The surface this antibody Fv covers combines helical faces bearing glutamates and a leucine with neighboring loops and short strands that offer a methionine and an arginine. It belongs to an HTH arsR-type domain-containing protein from Pseudomonadota.

Target sequence: MEDKYVIKALAALAQPNRLQIFRLLVVKGAEGLTPALIAEELGMPANTLSFHLKELMHADLISQERSGRMAFPQISRHFS

Starting Fv: VH: QVQLQQSGAELVKPGASVKLSCKASGYTFTSHDMNWVRQRPEQGLEWIGWIYPKDGDTQYNEKFKGKATLTTDTSSSTAYMQLSRLTSEDSAVYFCARLSESYSYDYWGQGTLVTVSA VL: DIVMTQSPATLSVTPGDRVSLSCRASQSVSYYLHWYQQKSHESPRLLIKYAKFLESGIPSRFSGSGSGSDFTLSINSVEPEDVGVYYCQNYSGDRTTFGAGTKLELK

A model of the two together, with the target as the first chain:
């Protein structure tokens, strides 16, 4: 893995909210956590969560999985 | 403040059709599925189906396919359910309910009583 | 199709009792189970989201637990106003399933 991708990932995790989200997804993400459930678990406002999910996605740390119309952020496969 | 206002009680004969309405206010009507739920006398809740007002997509409980038809009018923020070929088994209270981002029903209409009587 | 089985069908209680209502899914629904209260001649009222998170305005005597396929709604000290029917609900595969309900009544 090139250093620039590792640095990008570390930069995205160098924020308390994004670190909380990422850790929750590592522990429970395989069970399918919707954004609304993540917000409840972390006590995080929905718009704050949405912003940080987008930042984690941009860094390729997470991706979006779907089951019908339900969407679940999950840890990206290349980090698992 | 979110509100779902349903149309008044209906008394109809077997074989007829009715069209029930559910007028939404206090939120962006096109951003949430509208669901319909039947409750027969002394019985539990039965999910009928949903409609997504933004694009008109629907999903029905198999039991209600051919019985219920869901539509919306986005200009009036109103959801409709047509019930066709009514029998006495269709006598019930019918609720509309909004699907939340949590996939729960956070707001419900007051219910519309439909009575099918010869 | 997912079937939600609630037990008991009826529960007779005295005010102050601690009670538990069961909801079991025929297959895992993860955390996607919600609880509703319906009082006589009223619309259902959302009590609990995602098995355990109390909806705003719901008294703290209500709580929920469980995940997967086995869920419990608890009332730690029943009050007379809690009389009604309690339903569990799941959303999965773009479909909703309700349990048949548990009727809570006073002795």

Numbering runs sequentially along each chain, and binder residues are marked VH or VL. All structures and binding outcomes here come from computation, and none has been measured. Each step is compared with the baseline, the best design so far.

## Step 1: Three VL aromatics

VL Y32D, F53D and Y91L together rank far worse. In the baseline, VL Tyr32 hydrogen-bonds to the target backbone at Gly32 and Thr34 and joins VL Tyr91 against Met70, while VL Phe53 rests on target Glu40 and Glu41. The variant cannot be placed reliably, perhaps because it loses aromatic packing and brings acids near glutamates.

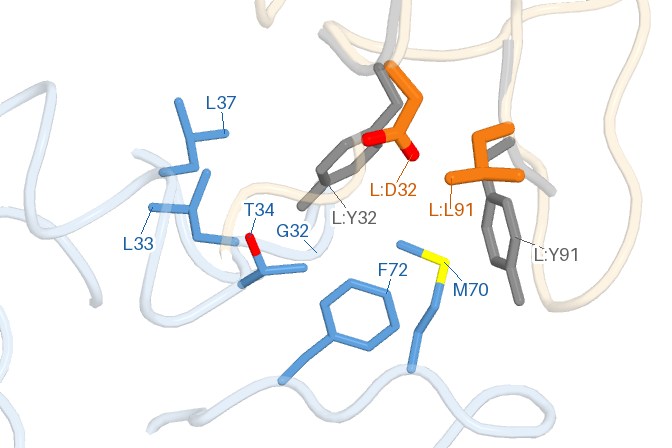
VL Y32D and Y91L overlaid on the baseline pose near target Thr34 and Met70, with old side chains gray, new ones orange and target residues blue. Each close-up shows one of several predicted models, with close polar atoms joined by dashes; the text goes by what most predictions agree on, which may be fewer bonds.

## Step 2: Three separate loops

The calculation strongly disfavors VH Y103T with VL S30R and F53I. No dependable binding geometry emerges. Two rings are gone, VH Tyr103 from target Thr34 and Met70 and VL Phe53 from the glutamate pair, and their smaller, branched replacements may cover those surfaces poorly.

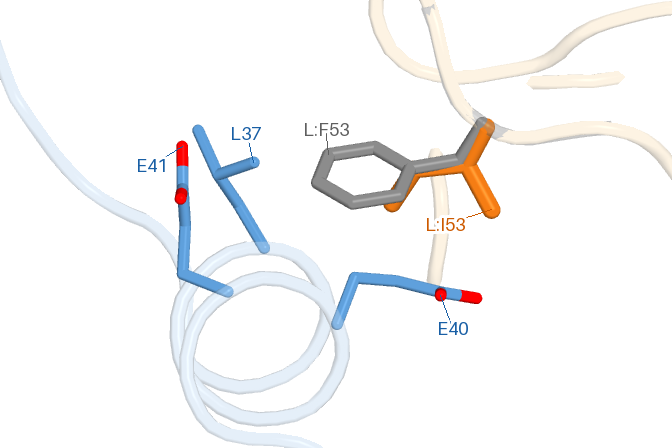
VL F53I on the baseline pose, beside target Leu37, Glu40 and Glu41.

## Step 3: A hydroxyl and an arginine

VH Y52F with VL S30R leaves the ranking about the same. VL Arg30 keeps the serine's hydrogen bond to the backbone of target Glu31 and adds packing, while VH Phe52 largely loses the tyrosine's contact with target Arg69. This suggests S30R was not the main problem in step 2.

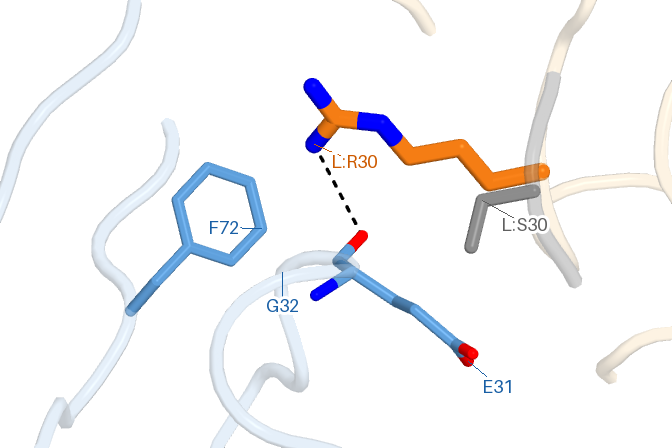
VL S30R with target Glu31, Gly32 and Phe72.

## Step 4: Rings on both chains

Combining VH W50Q with VL Y32F and Y50V is predicted to weaken binding sharply. The swaps remove the ring against target Arg69, a hydroxyl near target Gly32, and VL Tyr50, which hydrogen-bonds to target Thr34 and covers Ala36 and Leu37. The resulting pose is uncertain, and no single swap can be blamed.

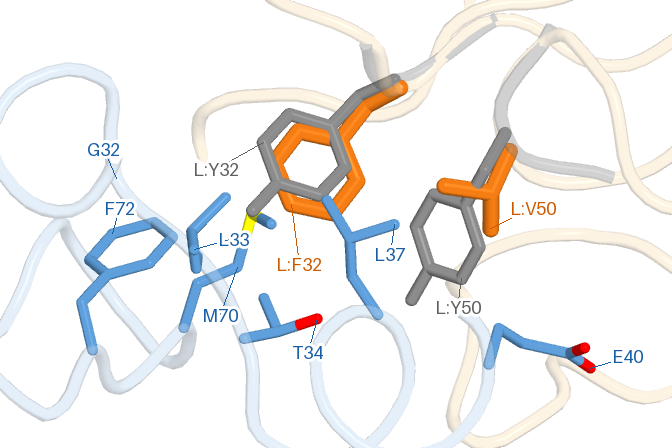
VL Y32F and Y50V on the baseline pose, near target Gly32, Thr34 and Leu37.

## Step 5: Phenylalanine, glycine, methionine

With VH Y52F and S102G plus VL Y32M, the modelled interaction gets much weaker. Again there is no trustworthy pose. Since Y52F was tolerated in step 3, suspicion falls on losing the bonds and packing of VL Tyr32, or on a looser CDR-H3, where VH Ser102 only grazed target Ala36.

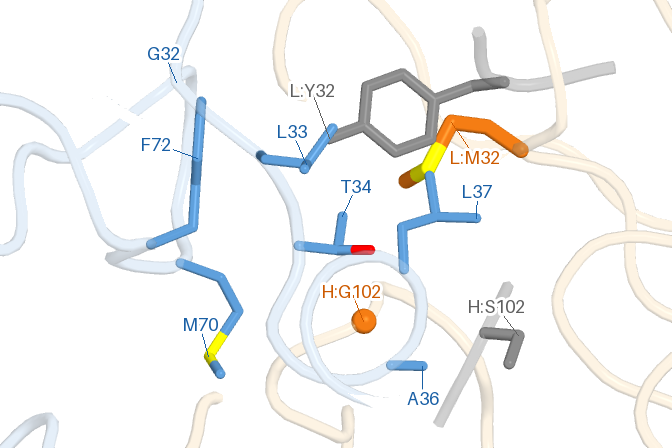
VL Y32M and VH S102G with target Thr34, Ala36 and Met70.

## Step 6: CDR-H2 and CDR-L1

VH W50D and Y52G with VL Y31W are predicted to boost binding, and all three enter the baseline. Where tryptophan lay against target Arg69, VH Asp50 forms a salt bridge, joining VH Asp33 and Asp57 around the positive charge. That arginine loses its contacts with VL Asp94 and the VH Tyr52 ring, but gains packing from VH Gln59 and a hydrogen bond from the VH Asp57 backbone. VH Tyr103 also bonds to the backbone of target Ala71.

VL Trp31 still covers target Glu31, Leu33 and Leu37, without the tyrosine's hydrogen bond. Better charge pairing is a plausible explanation, though the swaps are not separated.

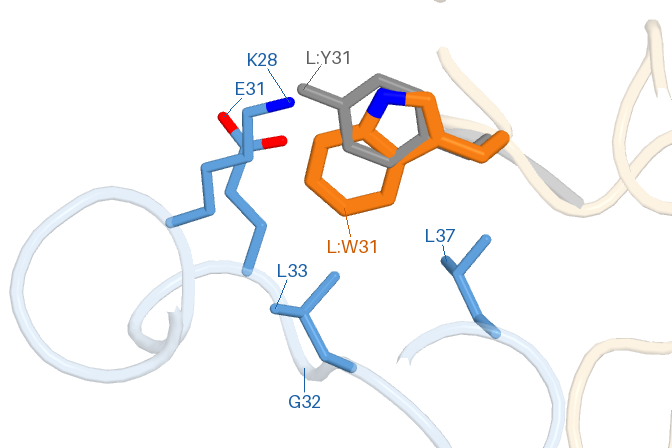
VL Y31W with target Glu31, Leu33 and Leu37.

## Step 7: Polar side chains in VL

VL Y32Q with F53H ranks worse. VL Gln32 still touches target Met70 but gives up the backbone bonds to Gly32 and Thr34 and the packing on Thr34. New hydrogen bonds, from VL His53 to target Glu41 and VL Ser30 to target Glu31, apparently do not compensate.

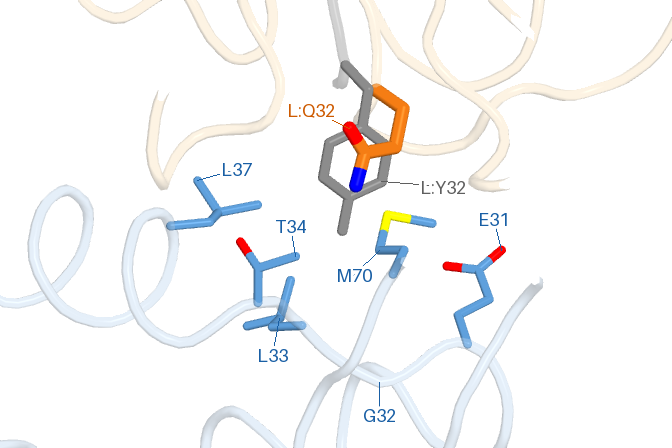
VL Y32Q with target Gly32, Thr34 and Met70.

## Step 8: Three neighbors in CDR-L1

Predicted binding holds about level with VL S30M, W31L and Y32K, so the baseline stays. VL Leu31 retains only target Leu37 of the tryptophan's partners, but VL Met30 picks up Glu31. VL Lys32 lies against target Met70 and bonds to the backbone of Glu31 and Gly32, which may let it stand in for tyrosine.

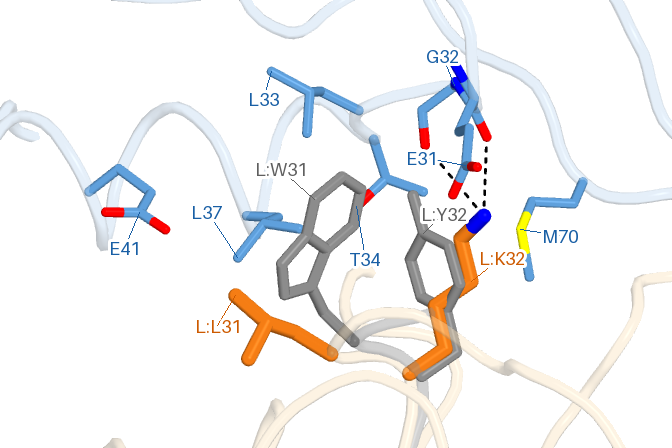
VL Y32K and W31L with target Glu31, Gly32, Leu37 and Met70.

## Step 9: Smaller side chains

VH D57S and E101D with VL W31F make little difference and are not kept. VH Ser57 replaces a salt bridge to target Arg69 with a hydrogen bond, perhaps sufficient with other aspartates nearby. VL Phe31 loses target Glu31 but still covers both leucines, and VH 101 remains marginal to the interface.

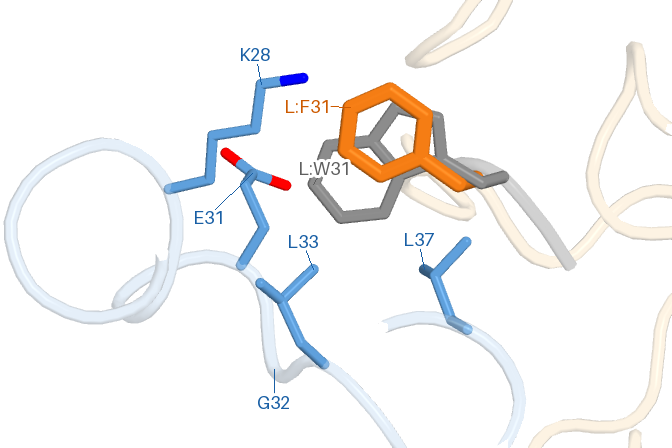
VL W31F with target Glu31, Leu33 and Leu37.

## Step 10: An amide and two rings

The calculation is roughly indifferent to VH D50N and T58W with VL Y32F. VH Asn50 loses the salt bridge to target Arg69, but VH Asp55 supplies another as nearby contacts rearrange. VH Trp58 makes no lasting contact. VL Phe32 gives up the backbone bonds yet covers target Thr34, Met70 and now Phe72, so this swap alone is unlikely to explain step 4.

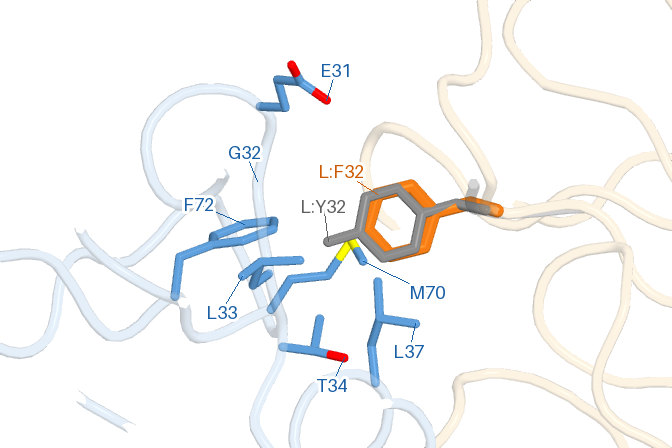
VL Y32F with target Thr34, Met70 and Phe72.

## Step 11: Two tryptophans and an isoleucine

VH D33W with VL Y32I and G93W is predicted to diminish binding greatly. In the baseline, target Arg69 has a salt bridge with VH Asp33 and a backbone-to-backbone hydrogen bond with VL Gly93. The variant has no reliable placement. Its bulky rings may crowd the arginine's loop, and losing VL Tyr32 could add to the cost.

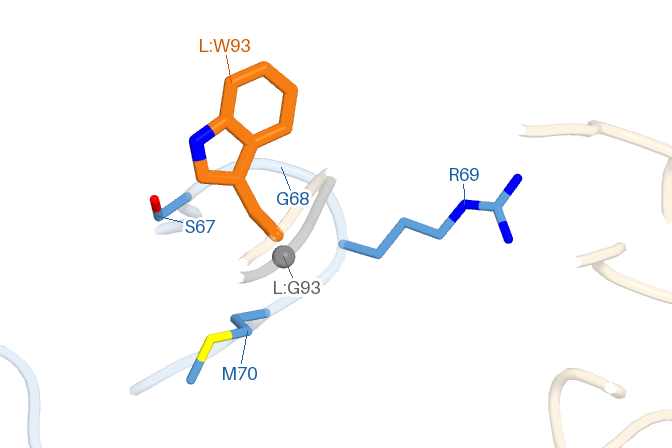
VL G93W on the baseline pose, beside target Ser67 through Met70.

## Step 12: Hydrophobic residues in CDR-H2

VH I51Y, G52L and T58I rank about even with the baseline and are left behind. These positions at most brush target Arg69, before or after, which probably explains their tolerance. The bond from VH Tyr103 to target Ala71 disappears without evident cost.

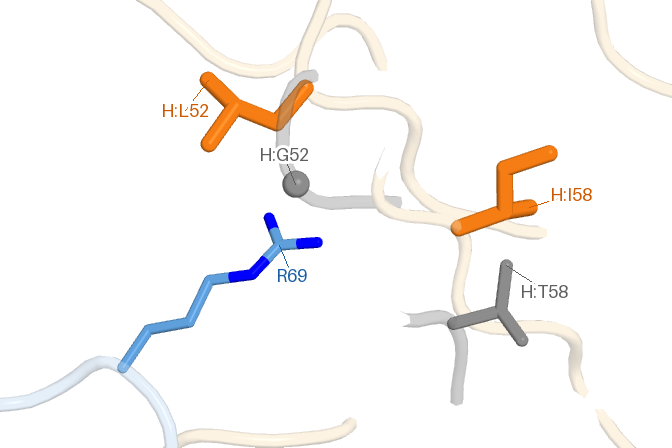
VH G52L and T58I with target Arg69.

## Step 13: The third loop of each chain

VH S100G with VL T96S is favored by the calculation and becomes the baseline. Neither position has a steady contact with the target in either form. Elsewhere, VH Asp50 adds packing against target Arg69, VL Ser30 bonds to Glu31, and VL Trp31 reaches Lys28. The smaller residues may let the loops settle differently, but the contacts offer no direct explanation.

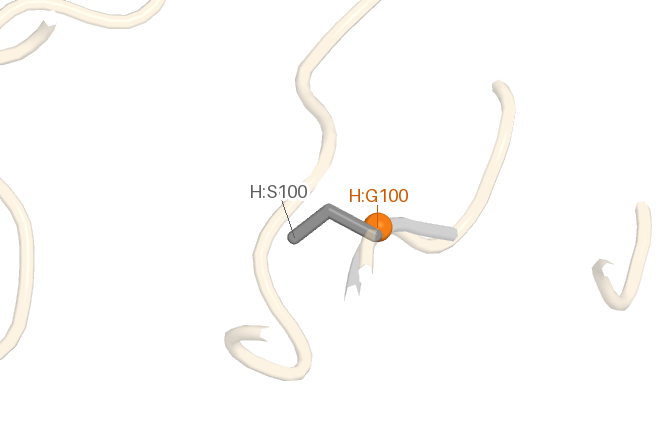
VH S100G, with no target residue near enough to draw.

## Step 14: Three serines

The modelled interaction gets stronger with VH S31D and S104T plus VL S30H, and all three are carried forward. VL His30 keeps the hydrogen bond to target Glu31 and adds packing there. VL Trp31 trades target Lys28 for packing and a backbone bond at Gly32, while VL Tyr32 loses its bond to Thr34 and VH Asp50 its extra packing. A closer CDR-L1 fit may be responsible, although the VH swaps, which lack steady target contacts, could act indirectly.

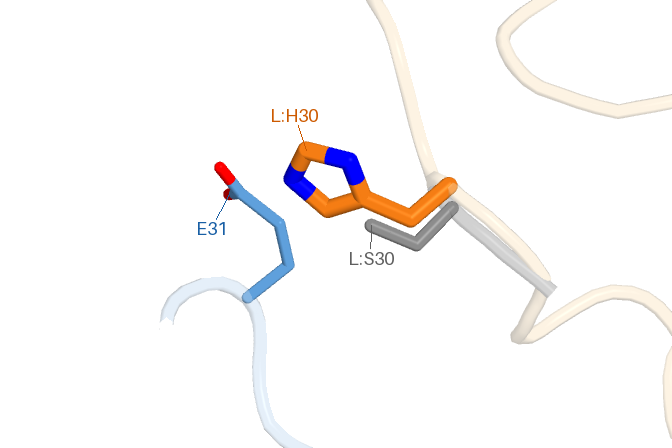
VL S30H with target Glu31.

## Step 15: Three aromatic replacements

VH D50W and Y105F with VL F53Y are disfavored by the calculation. Restoring VH Trp50 exchanges a salt bridge to target Arg69 for packing, and the arginine loses its contacts with VH Gln59 and the VH Asp57 backbone. VL Ser92 also lets go of target Ser67, while VH 105 stays off the interface. A VH Asp55 salt bridge to Arg69 and a VL Tyr53 bond to target Glu41 seem insufficient in return. This fits the reading of step 6 without isolating VH 50.

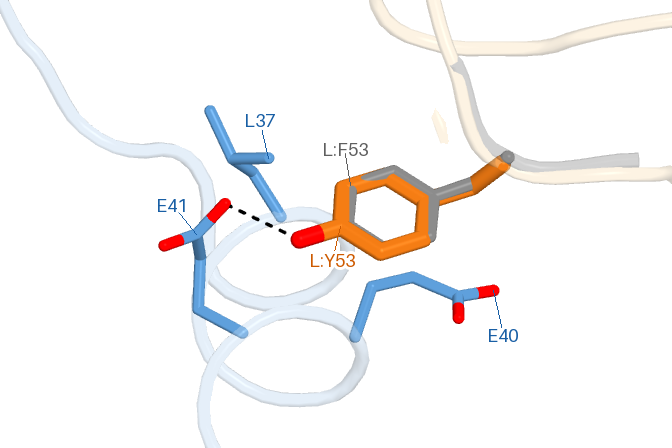
VL F53Y with target Leu37, Glu40 and Glu41.

## What this target wants

The best design comes from step 14 and ranks far better than the start. It carries VH S31D, W50D, Y52G, S100G and S104T, with VL S30H, Y31W and T96S.

Final Fv: VH: QVQLQQSGAELVKPGASVKLSCKASGYTFTDHDMNWVRQRPEQGLEWIGDIGPKDGDTQYNEKFKGKATLTTDTSSSTAYMQLSRLTSEDSAVYFCARLGESYTYDYWGQGTLVTVSA VL: DIVMTQSPATLSVTPGDRVSLSCRASQSVHWYLHWYQQKSHESPRLLIKYAKFLESGIPSRFSGSGSGSDFTLSINSVEPEDVGVYYCQNYSGDRSTFGAGTKLELK

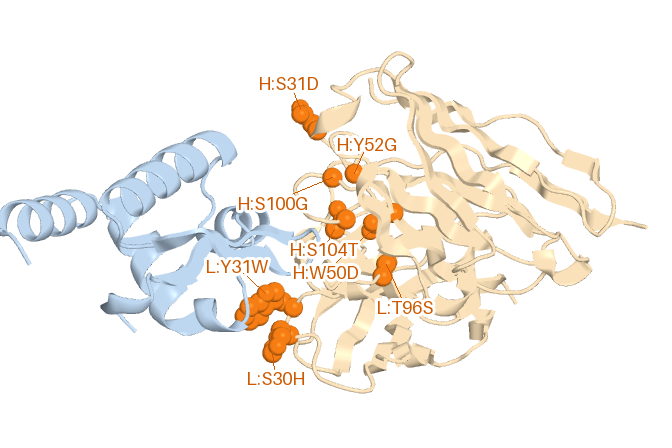
The final complex, with the target pale blue, the binder pale orange and changed side chains as orange spheres.

The predictions favor an acidic pocket for target Arg69, built from VH Asp33, Asp50 and Asp57, with VH Gln59 alongside and a small VL Gly93 bonding to the arginine's backbone. Variants with a neutral polar residue at VH 50 or 57 can hold level.

They also favor aromatic cover: VH Tyr103 and VL Tyr91 on target Met70, and VL Trp31, Tyr50 and Phe53 around target Leu37. At VL 32, the tolerated side chains either bond to the target backbone, as tyrosine and lysine do, or pack broadly, like phenylalanine. Among the target's acids, Glu31 pairs with VL His30 and Glu40 with VL Lys49.

The changes to avoid, all judged from combined swaps, are stripping several rings from the Leu37 and Met70 surfaces, placing acids beside the target's glutamates, and putting tryptophans at VH 33, VH 50 or VL 93 around its arginine.